User: What surface does this nanobody cover on 8-oxo-dGTP diphosphatase from Flavobacterium lacus?

Target: MLNVTCAIILFQTKILVTQRSESMKLPLKWEFPGGKLEMGESEEACIIREIKEEINLNILPLKKLSNCIHDYGSFQINLIPFVAKHISGEIHLTEHKAYQLLDKKELLSLDWAEADLPIVEEFLKLEL

Starting binder: QVQLQESGGGLVQAGGSLRLSCAASGNTSSIKTMGWYRQAPGKEREFVASILRNGYARYADSVKGRFTISRDNAKNTVYLQMNSLKPEDTAVYYCAVRPIGRISPVPNGHYWGQGTQVTVSS

In silico complex, binder last:
């Protein structure tokens, strides 16, 4: 099972969401950005590193949400979600096709990767 | 799929230098990160250094200032220059490649080389 962190990044009152590229598995689906946990790496260190690498943002994790196990058939992922605050840096995508800054009410309008849907639903219930 | 071939390991006296190389072949356009891990006998494999396609590098604290990672994108090859080697650097060094995206065709998230032995004598 692959451990994968992801971040719901609060950009003031908006939420940063990213679109998978044509070259990725599940092309063009929307997801919370993140990446694979490396050996010896804490979950918080992982998400901070991945967001810096993929989007060029410095973030502060605020709250961990429930892990979501998703089955791709030949392997499973354990998606490890954090709500995080944008601290500094400008958005520069290194692997994603596009991004949007959305209000909470707009999140369900996206064509989400299936693994992310339970995380979107949990986030929508939060009073932050 | 990505195949990795390491070279450059060997025996060296403390204070000496070695240069490791790792060439990637196969589907190299999907490579995000190239890097090095090491495993000493009886220990878990640990991160040493990694480098993005754009040249941004990260190092473990234990090797900062002594090791330099570099990458030739045209040859799909990563190098590790190891200077001021210490006996505690003795390990098998593994080349590691991480593909783009959160989903990987490899369950552990990396393609791995077979490893090359580095032995630093006191």
């Amino acid at each position: 099972m692959l451990n994968v962190t992801c971040a719901i990044i609060l950009f003031q009152t908006k939420i940063l969401v990213t679109q998978r590229s044509e070259s990725m598995k599940l092309p063009l689906k929307w997801e919370f950005p993140g990446g694979k946990l490396e050996m010896g790496e804490s979950e918080e260190a992982c998400i901070i590193r991945e967001i810096k690498e993929e989007i060029n943002l410095n973030i502060l994790p605020l709250k961990k949400l429930s892990n979501c196990i998703h089955d791709y058939g030949s392997f499973q992922i354990n998606l490890i979600p954090f709500v995080a605050k944008h601290i500094s840096g400008e958005i520069h995508l290194t692997e994603h096709k596009a991004y949007q800054l959305l209000d909470k009410k707009e999140l369900l309008s996206l064509d989400w990767a299936e693994a992310d849907l339970p995380i979107v639903e949990e986030f929508l219930k939060l009073e932050l | 799929q990505v195949q990795l071939q390491e070279s450059g390991g060997g025996l060296v006296q403390a204070g000496g230098s070695l240069r490791l190389s790792c060439a990637a072949s196969g589907n190299t356009s999907s490579i995000k990160t190239m890097g090095w891990y090491r495993q000493a006998p009886g220990k878990e494999r640990e991160f040493v250094a990694s480098i993005l396609r754009n040249g941004y590098a990260r190092y473990a604290d234990s090797v900062k200032g002594r090791f330099t990672i570099s990458r030739d994108n045209a040859k799909n090859t990563v190098y590790l220059q190891m200077n001021s080697l210490k006996p505690e650097d003795t390990a098998v060094y593994y080349c590691a490649v991480r593909p783009i995206g959160r989903i990987s065709p490899v369950p552990n998230g990396h393609y791995w080389g077979q490893g090359t032995q580095v032995t630093v004598s006191s």

Model: It covers a glutamate-rich patch, including the target's E38, E50, E53, E54 and E95, and a neighbouring region where R20 and E31 lie among hydrophobic and aromatic residues. Numbering is sequential along each chain rather than by an antibody scheme. All structures and binding effects here are computed, not measured, and may be mistaken.

User: The binder's CDR3 residue R102 forms salt bridges with the target's E31 and D116, while I103 rests against the target's R20, K25, Y72 and F75. Is R102P with I103D an improvement?

Model: No, it is predicted to be a large step backward, so the start remains the parent sequence, on which edits are made. No reliable pose emerges. Proline cannot make those salt bridges and may distort the loop, though either edit could contribute.

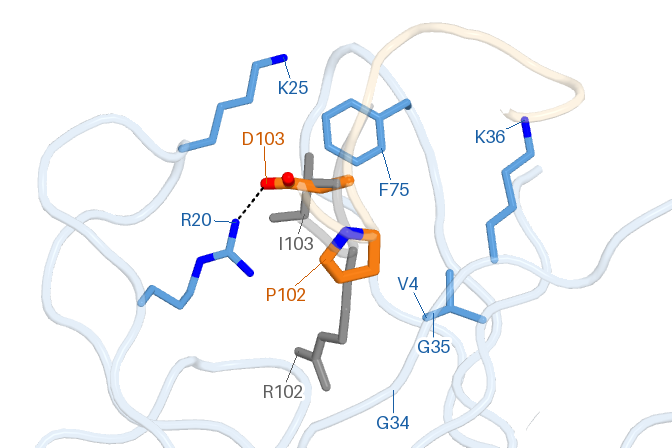
R102P and I103D, with old side chains gray and new ones orange, near target residues in blue, including V4, R20 and F75. Only one of the repeated predictions is pictured each time, with dashes for its possible hydrogen bonds; the text follows the consensus of the predictions, so the two can differ.

User: In CDR1, K32 pairs with the target's E50, E53, E54 and E95. Would K32P improve our hit, together with I103V beside the target's Y72 and F75?

Model: No, a major setback is expected. The binder's placement becomes uncertain. Removing a positive charge from the acidic patch is a plausible cause, but the valine's effect cannot be separated.

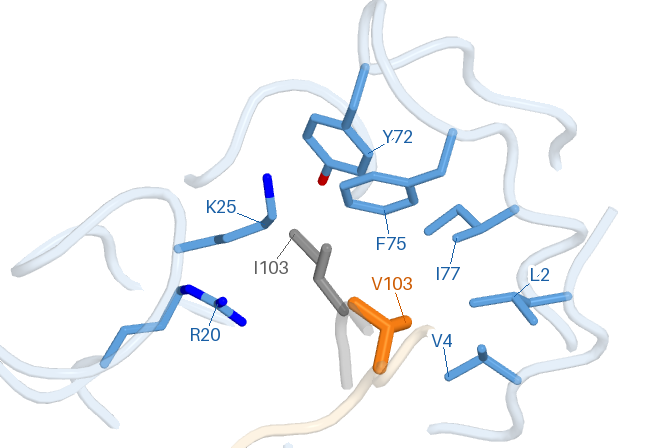
I103V near the target's R20, K25, Y72 and F75.

User: R58 in CDR2 makes salt bridges to the target's E38 and E53, and the backbone of G101 in CDR3 hydrogen-bonds to the target's K36 and E95. Would R58S with G101F mature affinity?

Model: No, predicted affinity erodes sharply. There is no dependable complex to inspect, but serine gives up the charge pairing, and phenylalanine may not fit where glycine sits.

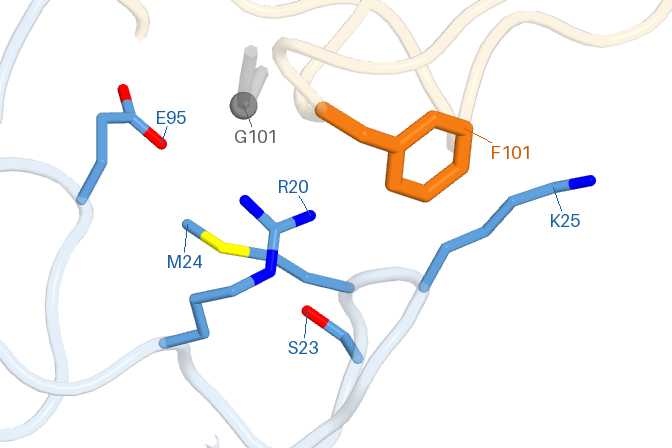
G101F near the target's R20, M24 and E95.

User: Is the binder improved by G101I, at that same hydrogen-bonding glycine, plus S104Y, whose serine only grazes the target's K36 and F75?

Model: It appears not; modelled binding worsens greatly. New contacts cannot be assigned with confidence. Two larger side chains may crowd CDR3 out of its site.

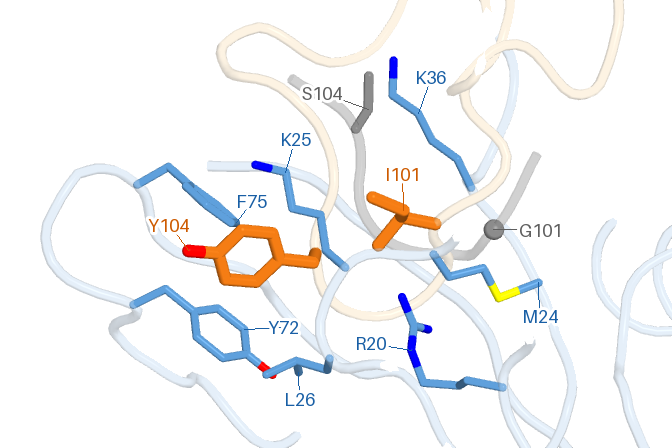
G101I and S104Y near the target's M24, K36, Y72 and F75.

User: Neither S30 in CDR1 nor P107 in CDR3 touches the target consistently. True or false: relative to the parent sequence, S30I with P107E would favor binding.

Model: False; predicted binding is about the same, and the edits are not kept. I30 just brushes the target's S23 and E107 finds no lasting partner, so both probably lie too far out to matter much.

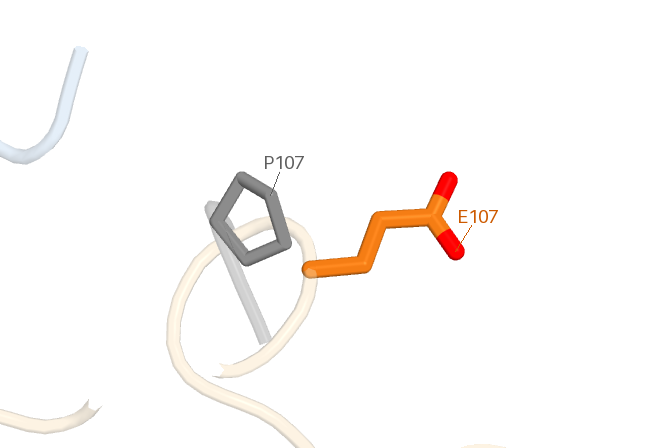
P107E, with no target residue close enough to be drawn.

User: R58 pairs with the target's E38 and E53, and R98 in CDR3 with both of those and E50. What is the binding consequence of R58S with R98Y?

Model: Greatly reduced binding is predicted. The variant finds no convincing position, plausibly because neutral side chains replace two positive charges facing the glutamates.

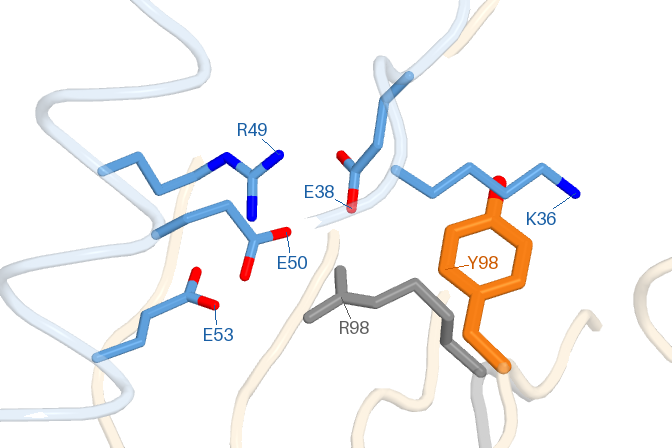
R98Y near the target's E38, R49, E50 and E53.

User: K32 sits among the target's glutamates, and L52 in CDR2 leans on the target's E53. Does K32R with L52Y improve on the parent sequence?

Model: No, the prediction is a long step backward, with no trustworthy pose. Arginine preserves the charge, so size or shape is the likelier problem, at either position.

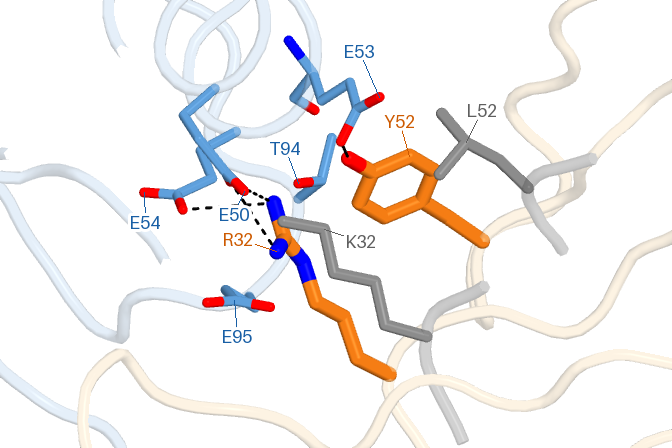
K32R and L52Y near the target's E50, E53, E54 and E95.

User: Would swapping to R58D with G101V improve our hit? These replace the arginine paired with the target's E38 and E53 and the glycine bonded to its K36 and E95.

Model: No, it is a severe computed setback. The binding geometry is unresolved. Aspartate probably repels the glutamates, and branched valine may strain the loop.

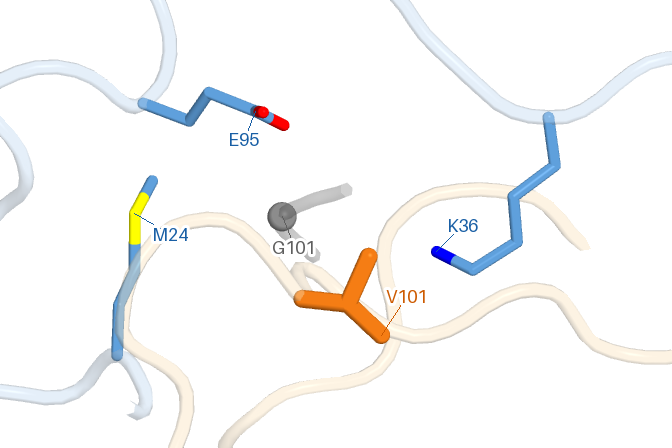
G101V, with the variant laid onto the parent sequence's pose, near the target's M24, K36 and E95.

User: G101L changes that glycine too, while N108H replaces a CDR3 residue in faint contact with the target's L2. Is this pair affinity-maturing?

Model: No, expected affinity falls steeply, and no clear docking emerges. Phenylalanine, isoleucine, valine and leucine at binder position 101 all accompany large losses, suggesting a need for glycine, although each comes with another edit.

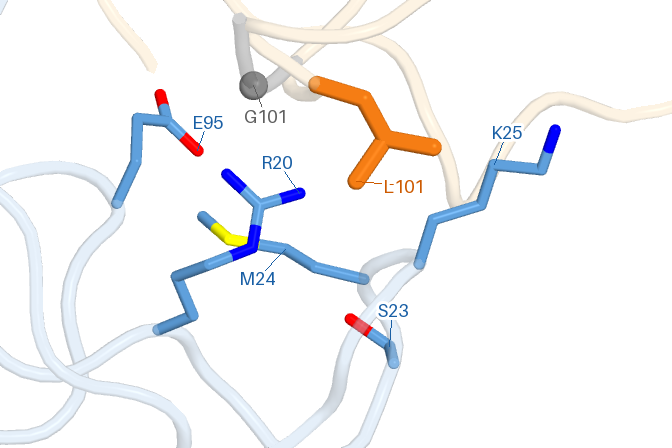
G101L near the target's S23, M24 and E95.

User: Is the binder improved by G101L with G109L, at a CDR3 glycine that skims the target's L2 and K36?

Model: It appears not; predicted binding is much weaker. The pose is again uncertain. A similar loss with a different companion edit points toward G101L, without clearing G109L.

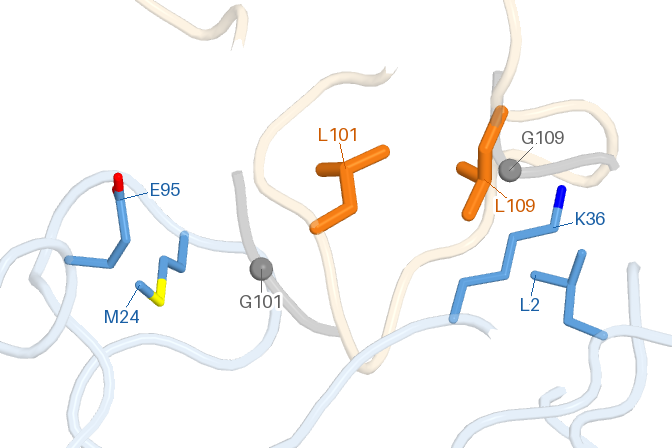
G101L and G109L near the target's L2, M24, K36 and E95.

User: L52 lies against the target's E53, and N108 hardly reaches the target's L2. True or false: L52A with N108F would favor binding.

Model: True, by a large predicted margin, and this variant becomes the parent sequence. A52 still touches the target's E53, while F108 has no stable contact. The binder's R53 and N54 gain hydrogen bonds to the target backbone at T94 and K52, respectively, and K32 settles against the target's E54. Lost are K32's salt bridge to the target's E53, framework R45's contact with the target's M39, and G101's bond to the target's K36.

The smaller alanine may let CDR2 sit closer, which fits the loss in the bulky L52Y variant, but neither edit is tested alone.

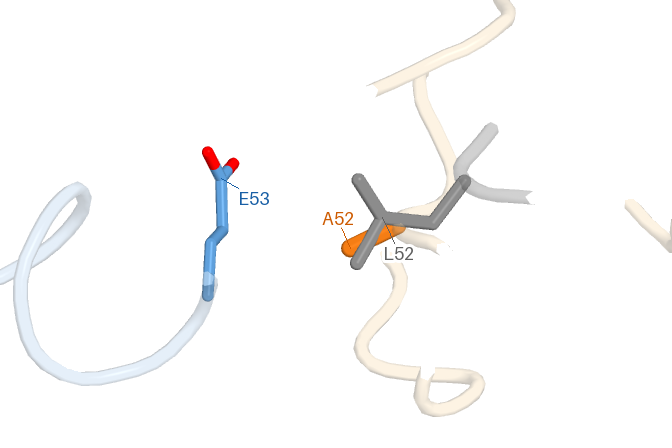
L52A beside the target's E53.

User: R98 now pairs with the target's E38, E50 and E53, and I103 contacts the target's R20, L26 and Y72. What does R98K with I103E mean for binding?

Model: Enhanced binding is predicted, and both edits join the parent sequence. K98 keeps the same salt bridges. E103 forms a salt bridge with the target's R20, hydrogen-bonds to its Y72 and rests against its I77. These gains may outweigh the nearby negative charge of the target's E31 and a lost hydrogen bond from S104 to the target's K36, though lysine could also contribute.

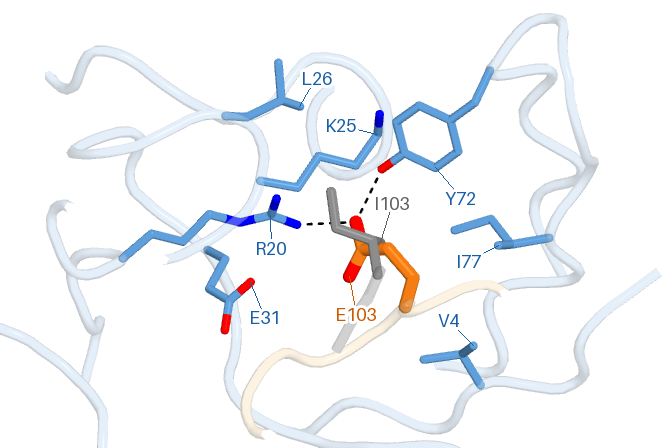
I103E near the target's R20, E31, Y72 and I77.

User: T33 in CDR1 lightly touches the target's E53, as H110 in CDR3 does the target's E38. Is T33G with H110Y an improvement?

Model: No, it is a predicted step backward. Y110 lies against the target's E38 and hydrogen-bonds to it, while G33 has no persistent contact. Glycine may loosen the loop beside K32, but the contacts alone do not explain the loss.

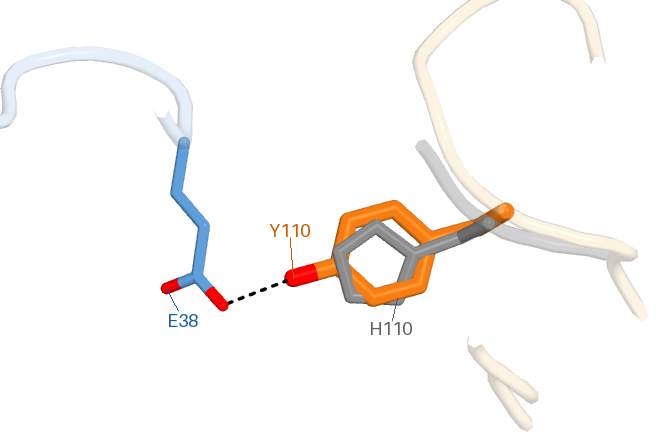
H110Y beside the target's E38.

User: In CDR3, P99 grazes the target's K36, and S104 makes a backbone hydrogen bond to it. Would P99D with S104V give us a better hit?

Model: No, a setback is expected. V104 retains the bond, and D99 finds no regular partner. The contacts change little; losing proline's rigidity or adding an acid near the acidic patch might be responsible.

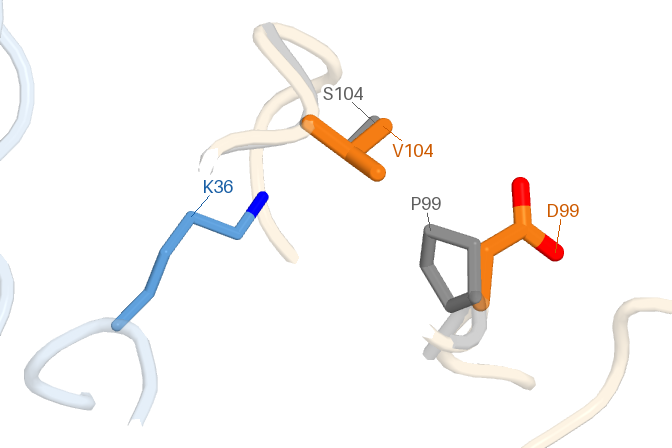
S104V and P99D near the target's K36.

User: The binder's R53 now has only marginal contact with the target's T94, while E103 bonds to the target's R20 and Y72. Would R53S with E103I mature affinity?

Model: No, computed affinity erodes. S53 stays marginal. I103 touches more of the target, including K25, L26 and F75, but loses the salt bridge and hydrogen bond. Together with the earlier gain, this suggests that polar pairing is worth more here than hydrophobic coverage, although R53S may share the cost.

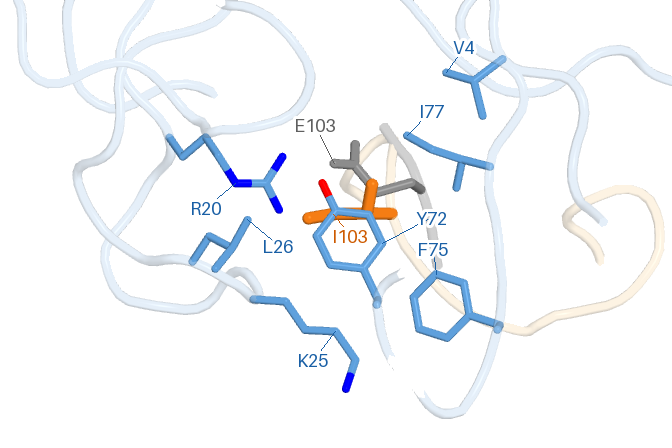
E103I near the target's R20, K25, L26, Y72 and F75.

User: N54 in CDR2 hydrogen-bonds to the target's K52 backbone and touches its T94. I100 in CDR3 rests on the target's M24 and E95. Is the binder improved by N54Y with I100H?

Model: It appears not; modelled binding worsens greatly. Y54 keeps those contacts and reaches the target's E53, which A52 no longer touches. H100 hydrogen-bonds to the target's E95 but leaves its M24. Tyrosine may displace CDR2, or the hydrophobic contact may be missed. CDR3 also gains contacts with the target's K36 and F75, so the explanation is tentative.

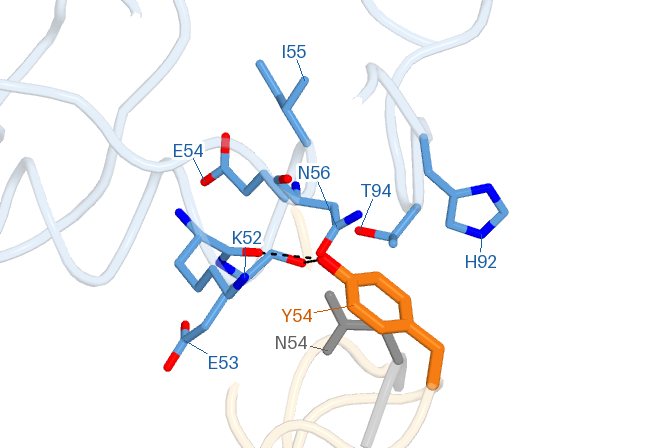
N54Y near the target's K52, E53 and T94.

User: G101 and S104 make backbone hydrogen bonds to the target's E95 and K36, respectively. True or false: G101V with S104F would favor binding.

Model: False; it is predicted to disfavor binding strongly. Both new residues make backbone bonds to the target's K36, and position 101 loses its bond to the target's E95. A side chain there probably shifts the loop, consistent with the other replacements of this glycine, though F104 may add crowding.

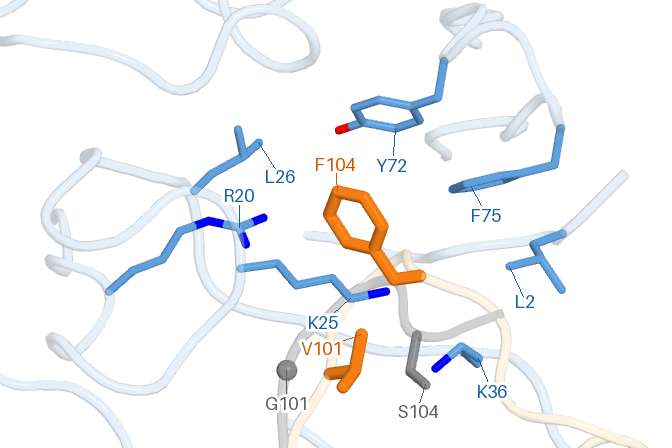
S104F and G101V near the target's R20, K36, Y72 and F75.

User: Which design comes out best, and what does this target want from a binder?

Model: The best carries L52A, R98K, I103E and N108F. It is predicted to bind far better than the start, with a confidently modelled interface.

Final binder: QVQLQESGGGLVQAGGSLRLSCAASGNTSSIKTMGWYRQAPGKEREFVASIARNGYARYADSVKGRFTISRDNAKNTVYLQMNSLKPEDTAVYYCAVKPIGRESPVPFGHYWGQGTQVTVSS

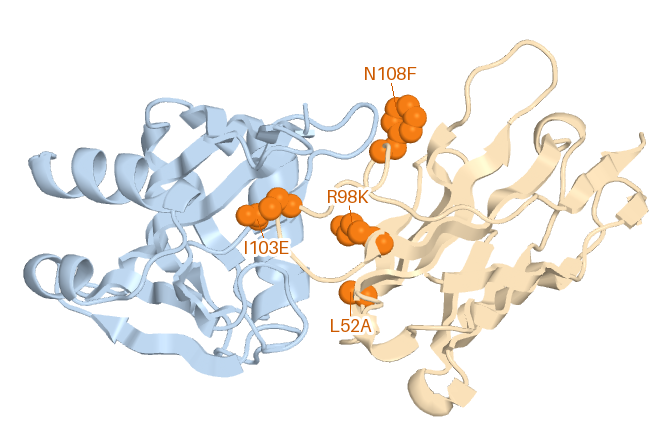
The whole final complex, with the target pale blue, the binder pale orange and side chains that differ from the start as orange spheres.

The predictions favor positive side chains facing the target's glutamates, supplied by the binder's K32, R58 and K98. They also favor R102 reaching the target's E31 and D116, next to a glutamate at 103 that engages the target's R20 and Y72. Around these charges, they prefer a small alanine at binder position 52, asparagine at 54 against the target backbone, hydrophobic I100 on the target's M24, and glycine at 101. F108 is carried along with no clear role at the interface.

They disfavor variants that remove those positive charges, put proline at binder position 32 or 102, or add bulk at 52, 54, 101 or 104, and they lean toward keeping T33 and P99. Extra contacts alone do not ensure better predicted binding, and because every variant combines two edits, each single-position preference remains an inference.